# Reshaping a minibinder for a YCII-related protein

The target was the YCII-related domain-containing protein from Duganella guangzhouensis.

Target sequence: MTRVTFLARRSVMPTTKYVLFYKPDPAAFPKAGALFPSHVAHFSAFREQGRLISFGAFADLVGHGSMGIFPSKADAEEFVKNDPFVKEGIVATHEIREWTDSVG

Starting binder sequence: MNEIREKIRELEEKVKDDPELQDILREFVFQVKGLLRQIEELKEEGDSEAAEKLYYSVKNFLAGTAEALEELLERRRQ

Predicted complex (target, then binder):
């Protein structure tokens, strides 16, 4: 008998995630380099701890900034609070939006 | 453009034995690639002044990051 029980598809359940958008201050962007290792260490630590799902820059970094995806609003808020780029004014504004992740 | 690439190669050699600093530099290189594409798009659109301004910003971003990595490397070798 061929094993066909693994043809049953896993249920695709949407999940709630929280998306952080950063917009840089163009005037402050040239100063980002000094803080860049600290910024990378910051998001790397969050990822290692399971508190960050994904983080990265848009190709048009100056115009579109960067974004991160978080499992909880608290994780996103703590990330912003302690990010060297926020504390030192590289990031001009940020926004956290609740997001339905249709694929899990 | 050669100036940026040469400096990045220099940094890659300096951090070759430090995986954490390699990760930082890799992230930096990916972001610089995106910015260089943006500079080329501005040039193609005829916005030479914005392209030059962004290029200057990228050079400063590189210089600051290089200094930060070199300082971290110095501390780790002590």
């Amino acid at each position: 008998m061929t094993r066909v029980t693994f043809l049953a598809r896993r249920s695709v359940m949407p999940t709630t995630k929280y998306v952080l958008f950063y917009k840089p201050d163009p005037a402050a962007f040239p100063k980002a380099g000094a803080l860049f290792p600290s910024h990378v260490a910051h998001f790397s630590a969050f990822r290692e701890q399971g508190r960050l799902i994904s983080f990265g820059a848009f190709a048009d970094l100056v115009g579109h900034g960067s974004m991160g995806i978080f499992p909880s609003k608290a994780d996103a808020e703590e990330f912003v609070k302690n990010d060297p780029f926020v504390k030192e004014g590289i990031v001009a504004t940020h926004e956290i939006r609740e997001w339905t992740d249709s694929v899990g | 453009m050669n100036e940026i690439r040469e400096k990045i190669r220099e940094l890659e050699e300096k951090v070759k034995d430090d995986p954490e600093l390699q990760d930082i530099l890799r992230e930096f290189v990916f972001q610089v690639k995106g910015l260089l594409r943006q500079i080329e798009e501005l040039k193609e659109e005829g916005d030479s002044e914005a392209a030059e301004k962004l290029y200057y910003s990228v050079k400063n971003f590189l210089a600051g990051t290089a200094e930060a990595l070199e300082e971290l490397l110095e501390r780790r070798r002590q």

Every structure and binding outcome here came from computation rather than experiment.

## Trial 1: Phe24 and Met68

We begin with phenylalanine in place of the binder's Ile24 and methionine in place of Ala68. Ile24 had rested against target Phe36, Pro37 and Val40, and Ala68 against target Ala34 and Pro37.

The pair left the binder's predicted hold far looser than that of the starting design, our running best. No reliable bound arrangement emerged. Both side chains grew, so crowding was one possibility.

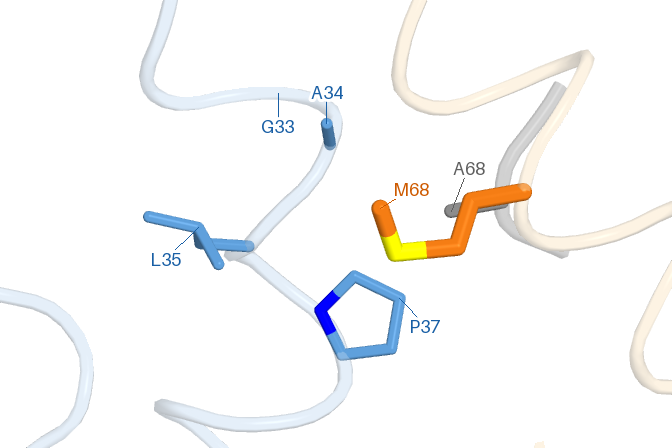
Methionine in place of Ala68, overlaid on the earlier pose near target Gly33, Ala34 and Pro37, with the old side chain gray, the new one orange and the target's residues blue. Dashes in these pictures mark polar contacts in a single prediction; the description keeps to bonds found in a majority of the models.

## Trial 2: Tyr27 and Lys38

Next came tyrosine in place of Glu27 and lysine in place of Gln38. Glu27 had lain against target Phe36, Val40 and Phe43, while Gln38 hydrogen-bonded to target Asp60.

Predicted binding with these substitutions held about level, and neither was kept. Tyrosine covered the same hydrophobic patch, and lysine formed a salt bridge with Asp60. Opposite charges pay a price for shedding water, which may explain why that pairing brought no evident gain.

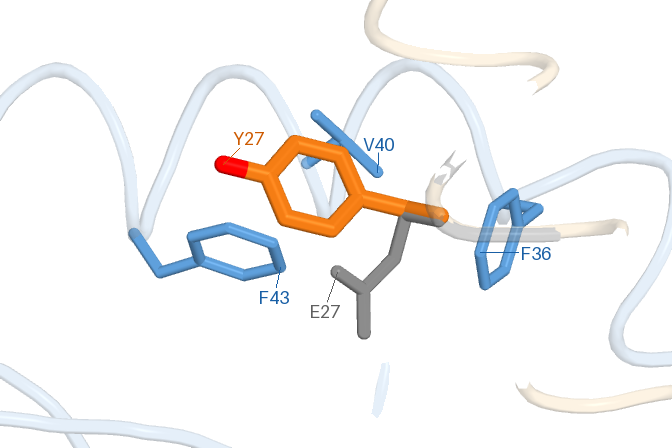
Tyrosine in place of Glu27, beside target Phe36, Val40 and Phe43.

## Trial 3: Leu24, Glu37, Glu38 and Ala61

This trial put leucine in place of Ile24, glutamate in place of both Arg37 and Gln38, and alanine in place of Phe61. Phe61 had spanned target Phe29, Ala32, Gly33 and Phe36. Ile24 and Gln38 had the partners we just met, and Arg37 had no lasting one.

In terms of predicted binding, the set made the binder far inferior to the running best. It could not be placed with confidence. Losing the broad aromatic ring may have hurt, as may putting negative charge beside target Asp60.

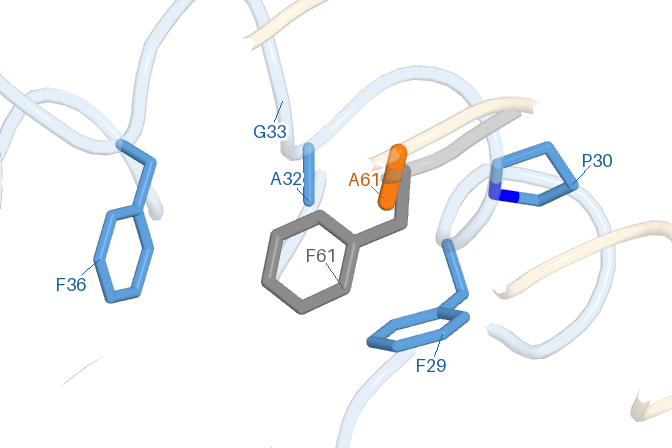
Alanine in place of Phe61, overlaid on the earlier pose near target Phe29, Ala32, Gly33 and Phe36.

## Trial 4: Asp34, Asn37, Leu38 and Gln69

Here we had aspartate in place of Gly34, asparagine in place of Arg37, leucine in place of Gln38 and glutamine in place of Leu69. Only Gln38 had a firm partner, target Asp60. Gly34 grazed target Ala59, and Leu69 target Pro37.

When these were applied, contact with the target was expected to weaken greatly. No convincing complex formed. Leucine's side chain cannot hydrogen-bond as glutamine's did, but its share of the loss was unknown.

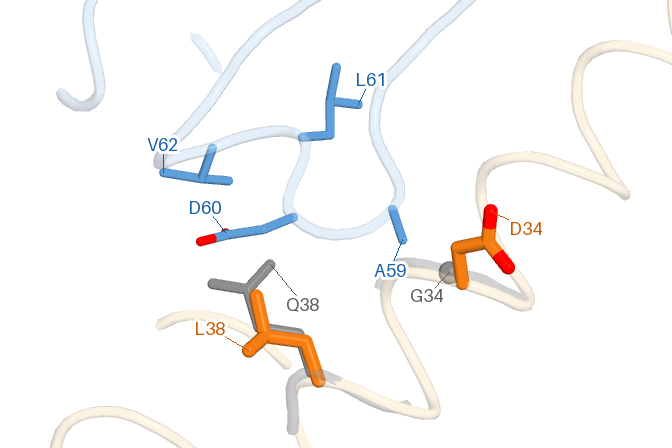
Leucine in place of Gln38 and aspartate in place of Gly34, overlaid on the earlier pose near target Ala59 and Asp60.

## Trial 5: Met27, Ser60, Arg64 and Ile68

Now consider methionine in place of Glu27, serine in place of Asn60, arginine in place of Gly64 and isoleucine in place of Ala68. Glu27 had met the hydrophobic patch, Asn60 target Pro30, and Ala68 target Ala34 and Pro37. Gly64 just brushed target Gly33 and Ala34.

Introducing these sharply lowered the binder's predicted affinity. Its position became uncertain, perhaps because bulk at 64 and 68 held the facing helices apart.

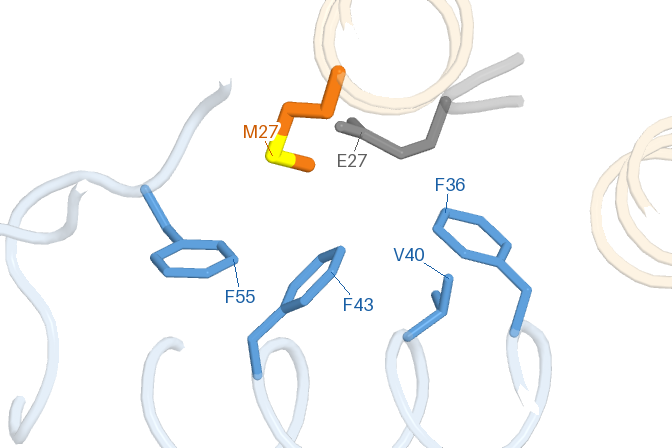
Methionine in place of Glu27, with target Phe36, Val40 and Phe43.

## Trial 6: Gln35, Tyr61, Leu68 and Asn72

This variant carried glutamine in place of Leu35, tyrosine in place of Phe61, leucine in place of Ala68 and asparagine in place of Leu72. Leu35 had touched target Leu61, Phe61 the target stretch from Phe29 to Phe36, and both Ala68 and Leu72 target Pro37.

Following these substitutions, the modelled complex showed badly impaired binding. Gln35 and Leu68 kept their partners, but Tyr61 traded target Phe29 for Leu61, and Asn72 made no lasting contact. The binder's Ile24 and Glu27 also lost target Val40, suggesting a broadly disturbed fit.

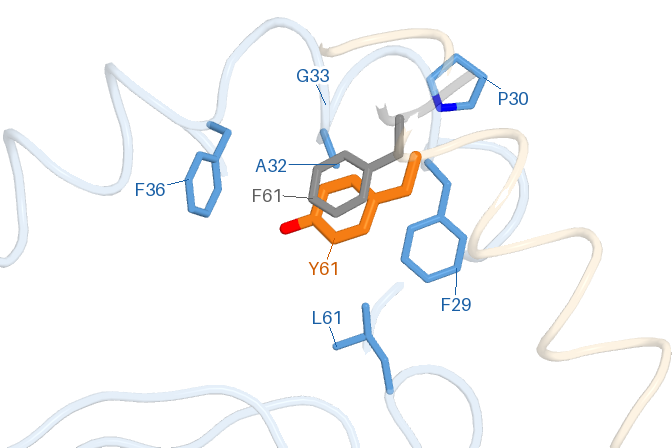
Tyrosine in place of Phe61, among target Phe29, Gly33, Phe36 and Leu61.

## Trial 7: Leu57

Then came leucine in place of Ser57, whose small polar side chain had sat against target Phe29.

The substitution left the predicted hold tighter, and this design became the running best. Leucine kept Phe29 and also reached target Val62, probably burying hydrophobic surface that serine was too short to cover.

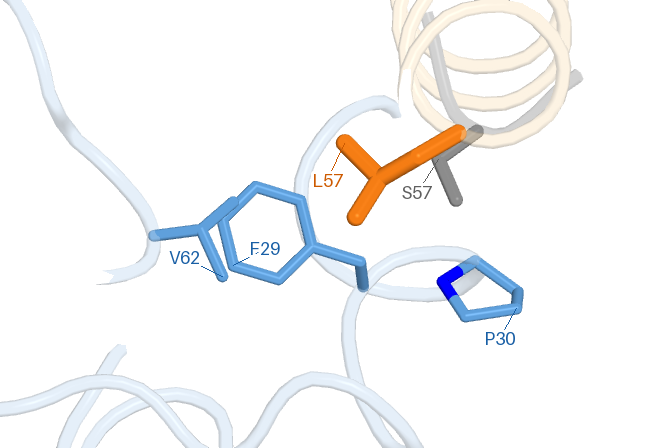
Leucine in place of Ser57, beside target Phe29, Pro30 and Val62.

## Trial 8: Val72

Further along that binder helix, we had valine in place of Leu72, which had leaned on target Pro37.

Predicted binding with valine worsened, so leucine stayed. Valine found no steady partner. It was hydrophobic too, but with one carbon fewer it apparently lacked the reach.

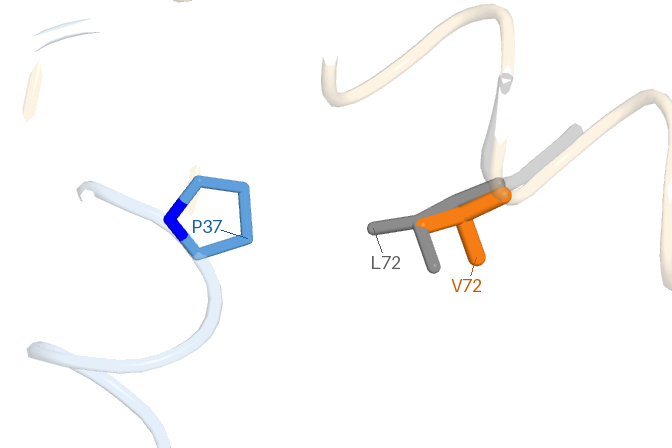
Valine in place of Leu72, with target Pro37.

## Trial 9: Asp34 and Val65

This trial paired aspartate in place of Gly34 with valine in place of Thr65. Gly34 had skimmed target Ala59, and Thr65 had pressed against target Gly33 and Phe36.

For binding the target, the pair was predicted to make the binder far inferior to the running best. No dependable pose emerged, and the contacts offered no explanation.

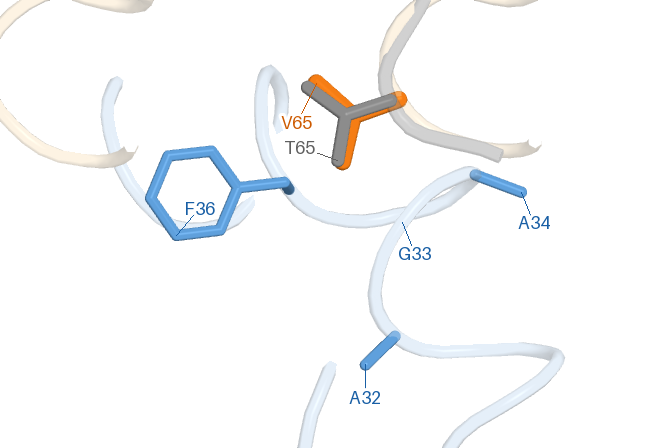
Valine in place of Thr65, overlaid on the earlier pose near target Gly33 and Phe36.

## Trial 10: Arg27, Asp28, Ile69 and Met72

Next were arginine in place of Glu27, aspartate in place of Phe28, isoleucine in place of Leu69 and methionine in place of Leu72. Glu27 and Phe28 had shared target Phe36, and both leucines met target Pro37, Leu69 only faintly.

With these applied, contact with the target was expected to weaken severely. The binder had no clear placement. A charged aspartate facing the ring of Phe36 was a plausible cause, though it was never tested alone.

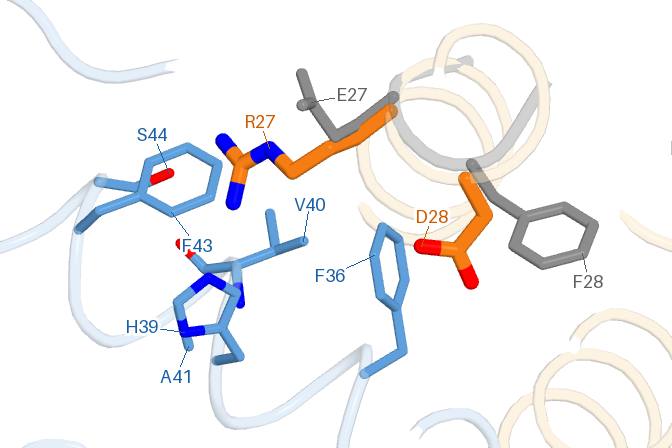
Arginine in place of Glu27 and aspartate in place of Phe28, overlaid on the earlier pose near target Phe36, Val40 and Phe43.

## Trial 11: Tyr28, Met31, Val35 and Val64

Take now tyrosine in place of Phe28, methionine in place of Gln31, and valine in place of both Leu35 and Gly64. Phe28 had touched target Phe36, Gln31 target Phe36 and Ala57, and Leu35 target Leu61. Gly64 had grazed target Gly33 and Ala34.

Introducing the set greatly lowered the computed affinity, leaving no trustworthy complex to inspect. As in trial 5, a side chain at 64 may have lacked room.

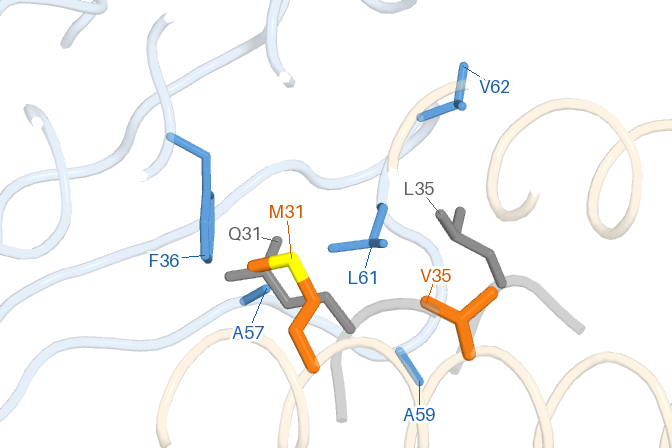
Methionine in place of Gln31 and valine in place of Leu35, with target Phe36, Ala57 and Leu61.

## Trial 12: Ile27 and Asp34

Here isoleucine in place of Glu27 accompanied aspartate in place of Gly34. Recall that Glu27 faced target Phe36, Val40 and Phe43, while Gly34 scarcely reached target Ala59.

Following these substitutions, the complex showed improved predicted binding, and both entered the running best. Ile27 covered the same patch and Asp34 settled against Ala59. The binder's Gln38 lost Ala59, while its Asn60 picked up target Pro30. Isoleucine plausibly suited the oily patch better than a carboxylate did, although the two substitutions were not separated.

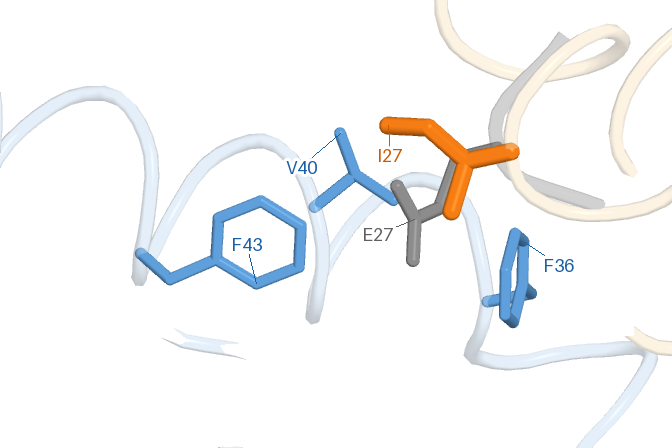
Isoleucine in place of Glu27, beside target Phe36, Val40 and Phe43.

## Trial 13: Ala28 and Met35

We then had alanine in place of Phe28 and methionine in place of Leu35, whose respective target partners had been Phe36 and Leu61.

Together they left the predicted hold looser than the running best's. Ala28 still touched Phe36, but Met35 only brushed target Phe29 and Leu61. Elsewhere, packing against target Ala57, Ala59 and Val62 fell away, so the original residues may have helped seat their neighbours.

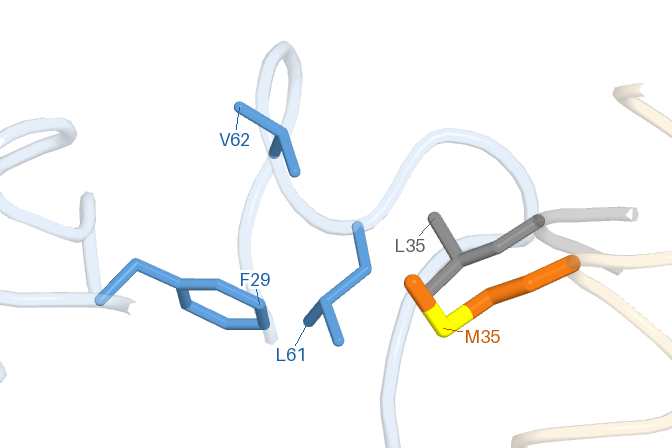
Methionine in place of Leu35, with target Phe29, Leu61 and Val62.

## Trial 14: Thr27

This trial put threonine in place of Ile27, which had covered target Phe36, Val40 and Phe43.

Modelled binding with threonine worsened, and isoleucine stayed. Of those partners, only Phe36 remained. Both side chains branch near the backbone, so isoleucine's greater length and hydrophobicity probably made the difference.

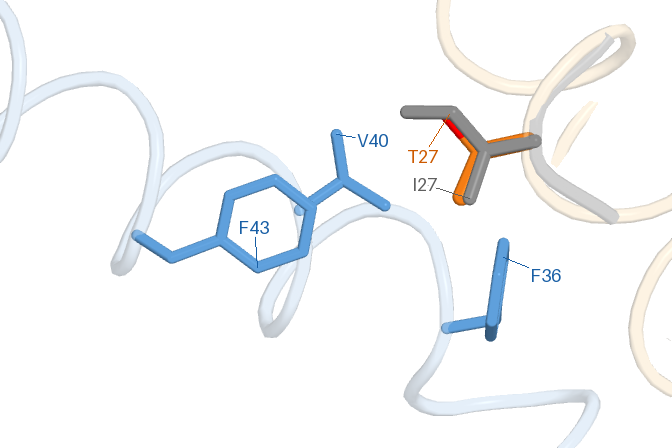
Threonine in place of Ile27, with target Phe36, Val40 and Phe43.

## Trial 15: Tyr35 and Asp57

Next came tyrosine in place of Leu35 and aspartate in place of Leu57. Leu35 had met target Leu61, and Leu57 target Phe29 and Val62.

In terms of expected binding, the pair made the binder inferior to the running best. Tyr35 added Phe29, but Asp57 lost Val62, and the binder's Gln31 slipped off target Phe36 and Ala57. Placing charge on a hydrophobic surface likely contributed.

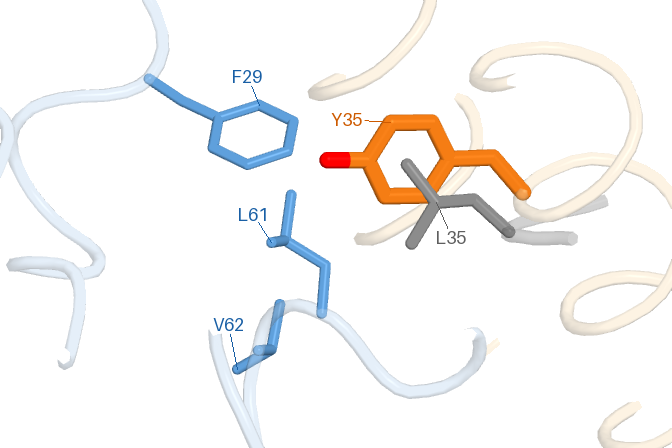
Tyrosine in place of Leu35, beside target Phe29, Leu61 and Val62.

## Trial 16: Ile31, Lys56, Ala60 and Val65

This variant had isoleucine in place of Gln31, lysine in place of Tyr56, alanine in place of Asn60 and valine in place of Thr65. Gln31 had touched target Phe36 and Ala57, Asn60 target Pro30, and Tyr56 nothing consistently. Thr65 had hydrogen-bonded to the backbone of target Gly33.

When these were applied, contact with the target was predicted to strengthen, and all were kept. Ile31 and Ala60 retained their partners, and Lys56 gained none. Val65 gave up the side-chain hydrogen bond, kept one between backbones and added Phe36. A less polar face may have helped, but no single substitution could take the credit.

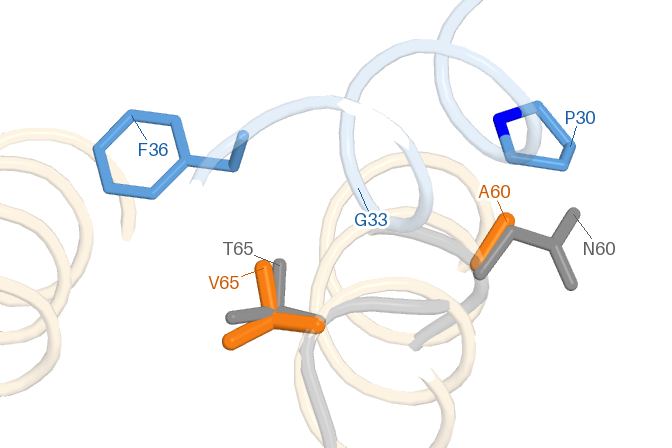
Valine in place of Thr65 and alanine in place of Asn60, with target Pro30, Gly33 and Phe36.

## The overall best design

Trial 16 gave the overall best, predicted to bind far better than the start. It carried Ile27, Ile31, Asp34, Lys56, Leu57, Ala60 and Val65. Notice that Asp34 and Val65 had fared very poorly together in trial 9, so their effect apparently depended on the surrounding residues.

Final binder sequence: MNEIREKIRELEEKVKDDPELQDILRIFVFIVKDLLRQIEELKEEGDSEAAEKLYKLVKAFLAGVAEALEELLERRRQ

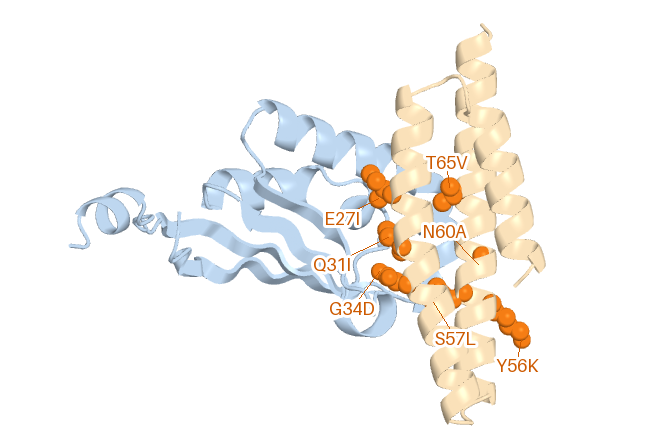
The whole final complex, with the target pale blue, the binder pale orange and side chains that differ from the start as orange spheres.

## What this target wanted

The predictions favored a largely hydrophobic face on two binder helices. The binder's Ile24, Ile27, Phe28, Ile31, Phe61 and Val65 gathered around target Phe36. Nearby, its Leu35 met target Leu61, and its polar Gln38 hydrogen-bonded to the backbone of target Ala59.

The clearest preferences were for aliphatic side chains with enough reach: isoleucine at 27 for target Val40 and Phe43, leucine at 57 for target Phe29 and Val62, and leucine at 72 for target Pro37. Shorter residues there fared worse.

Less certainly, because these substitutions came in groups, the predictions favored keeping phenylalanine at 28 and 61 and leucine at 35, while avoiding aspartate at 28 or 57 and added bulk at the binder's Gly64 and Ala68.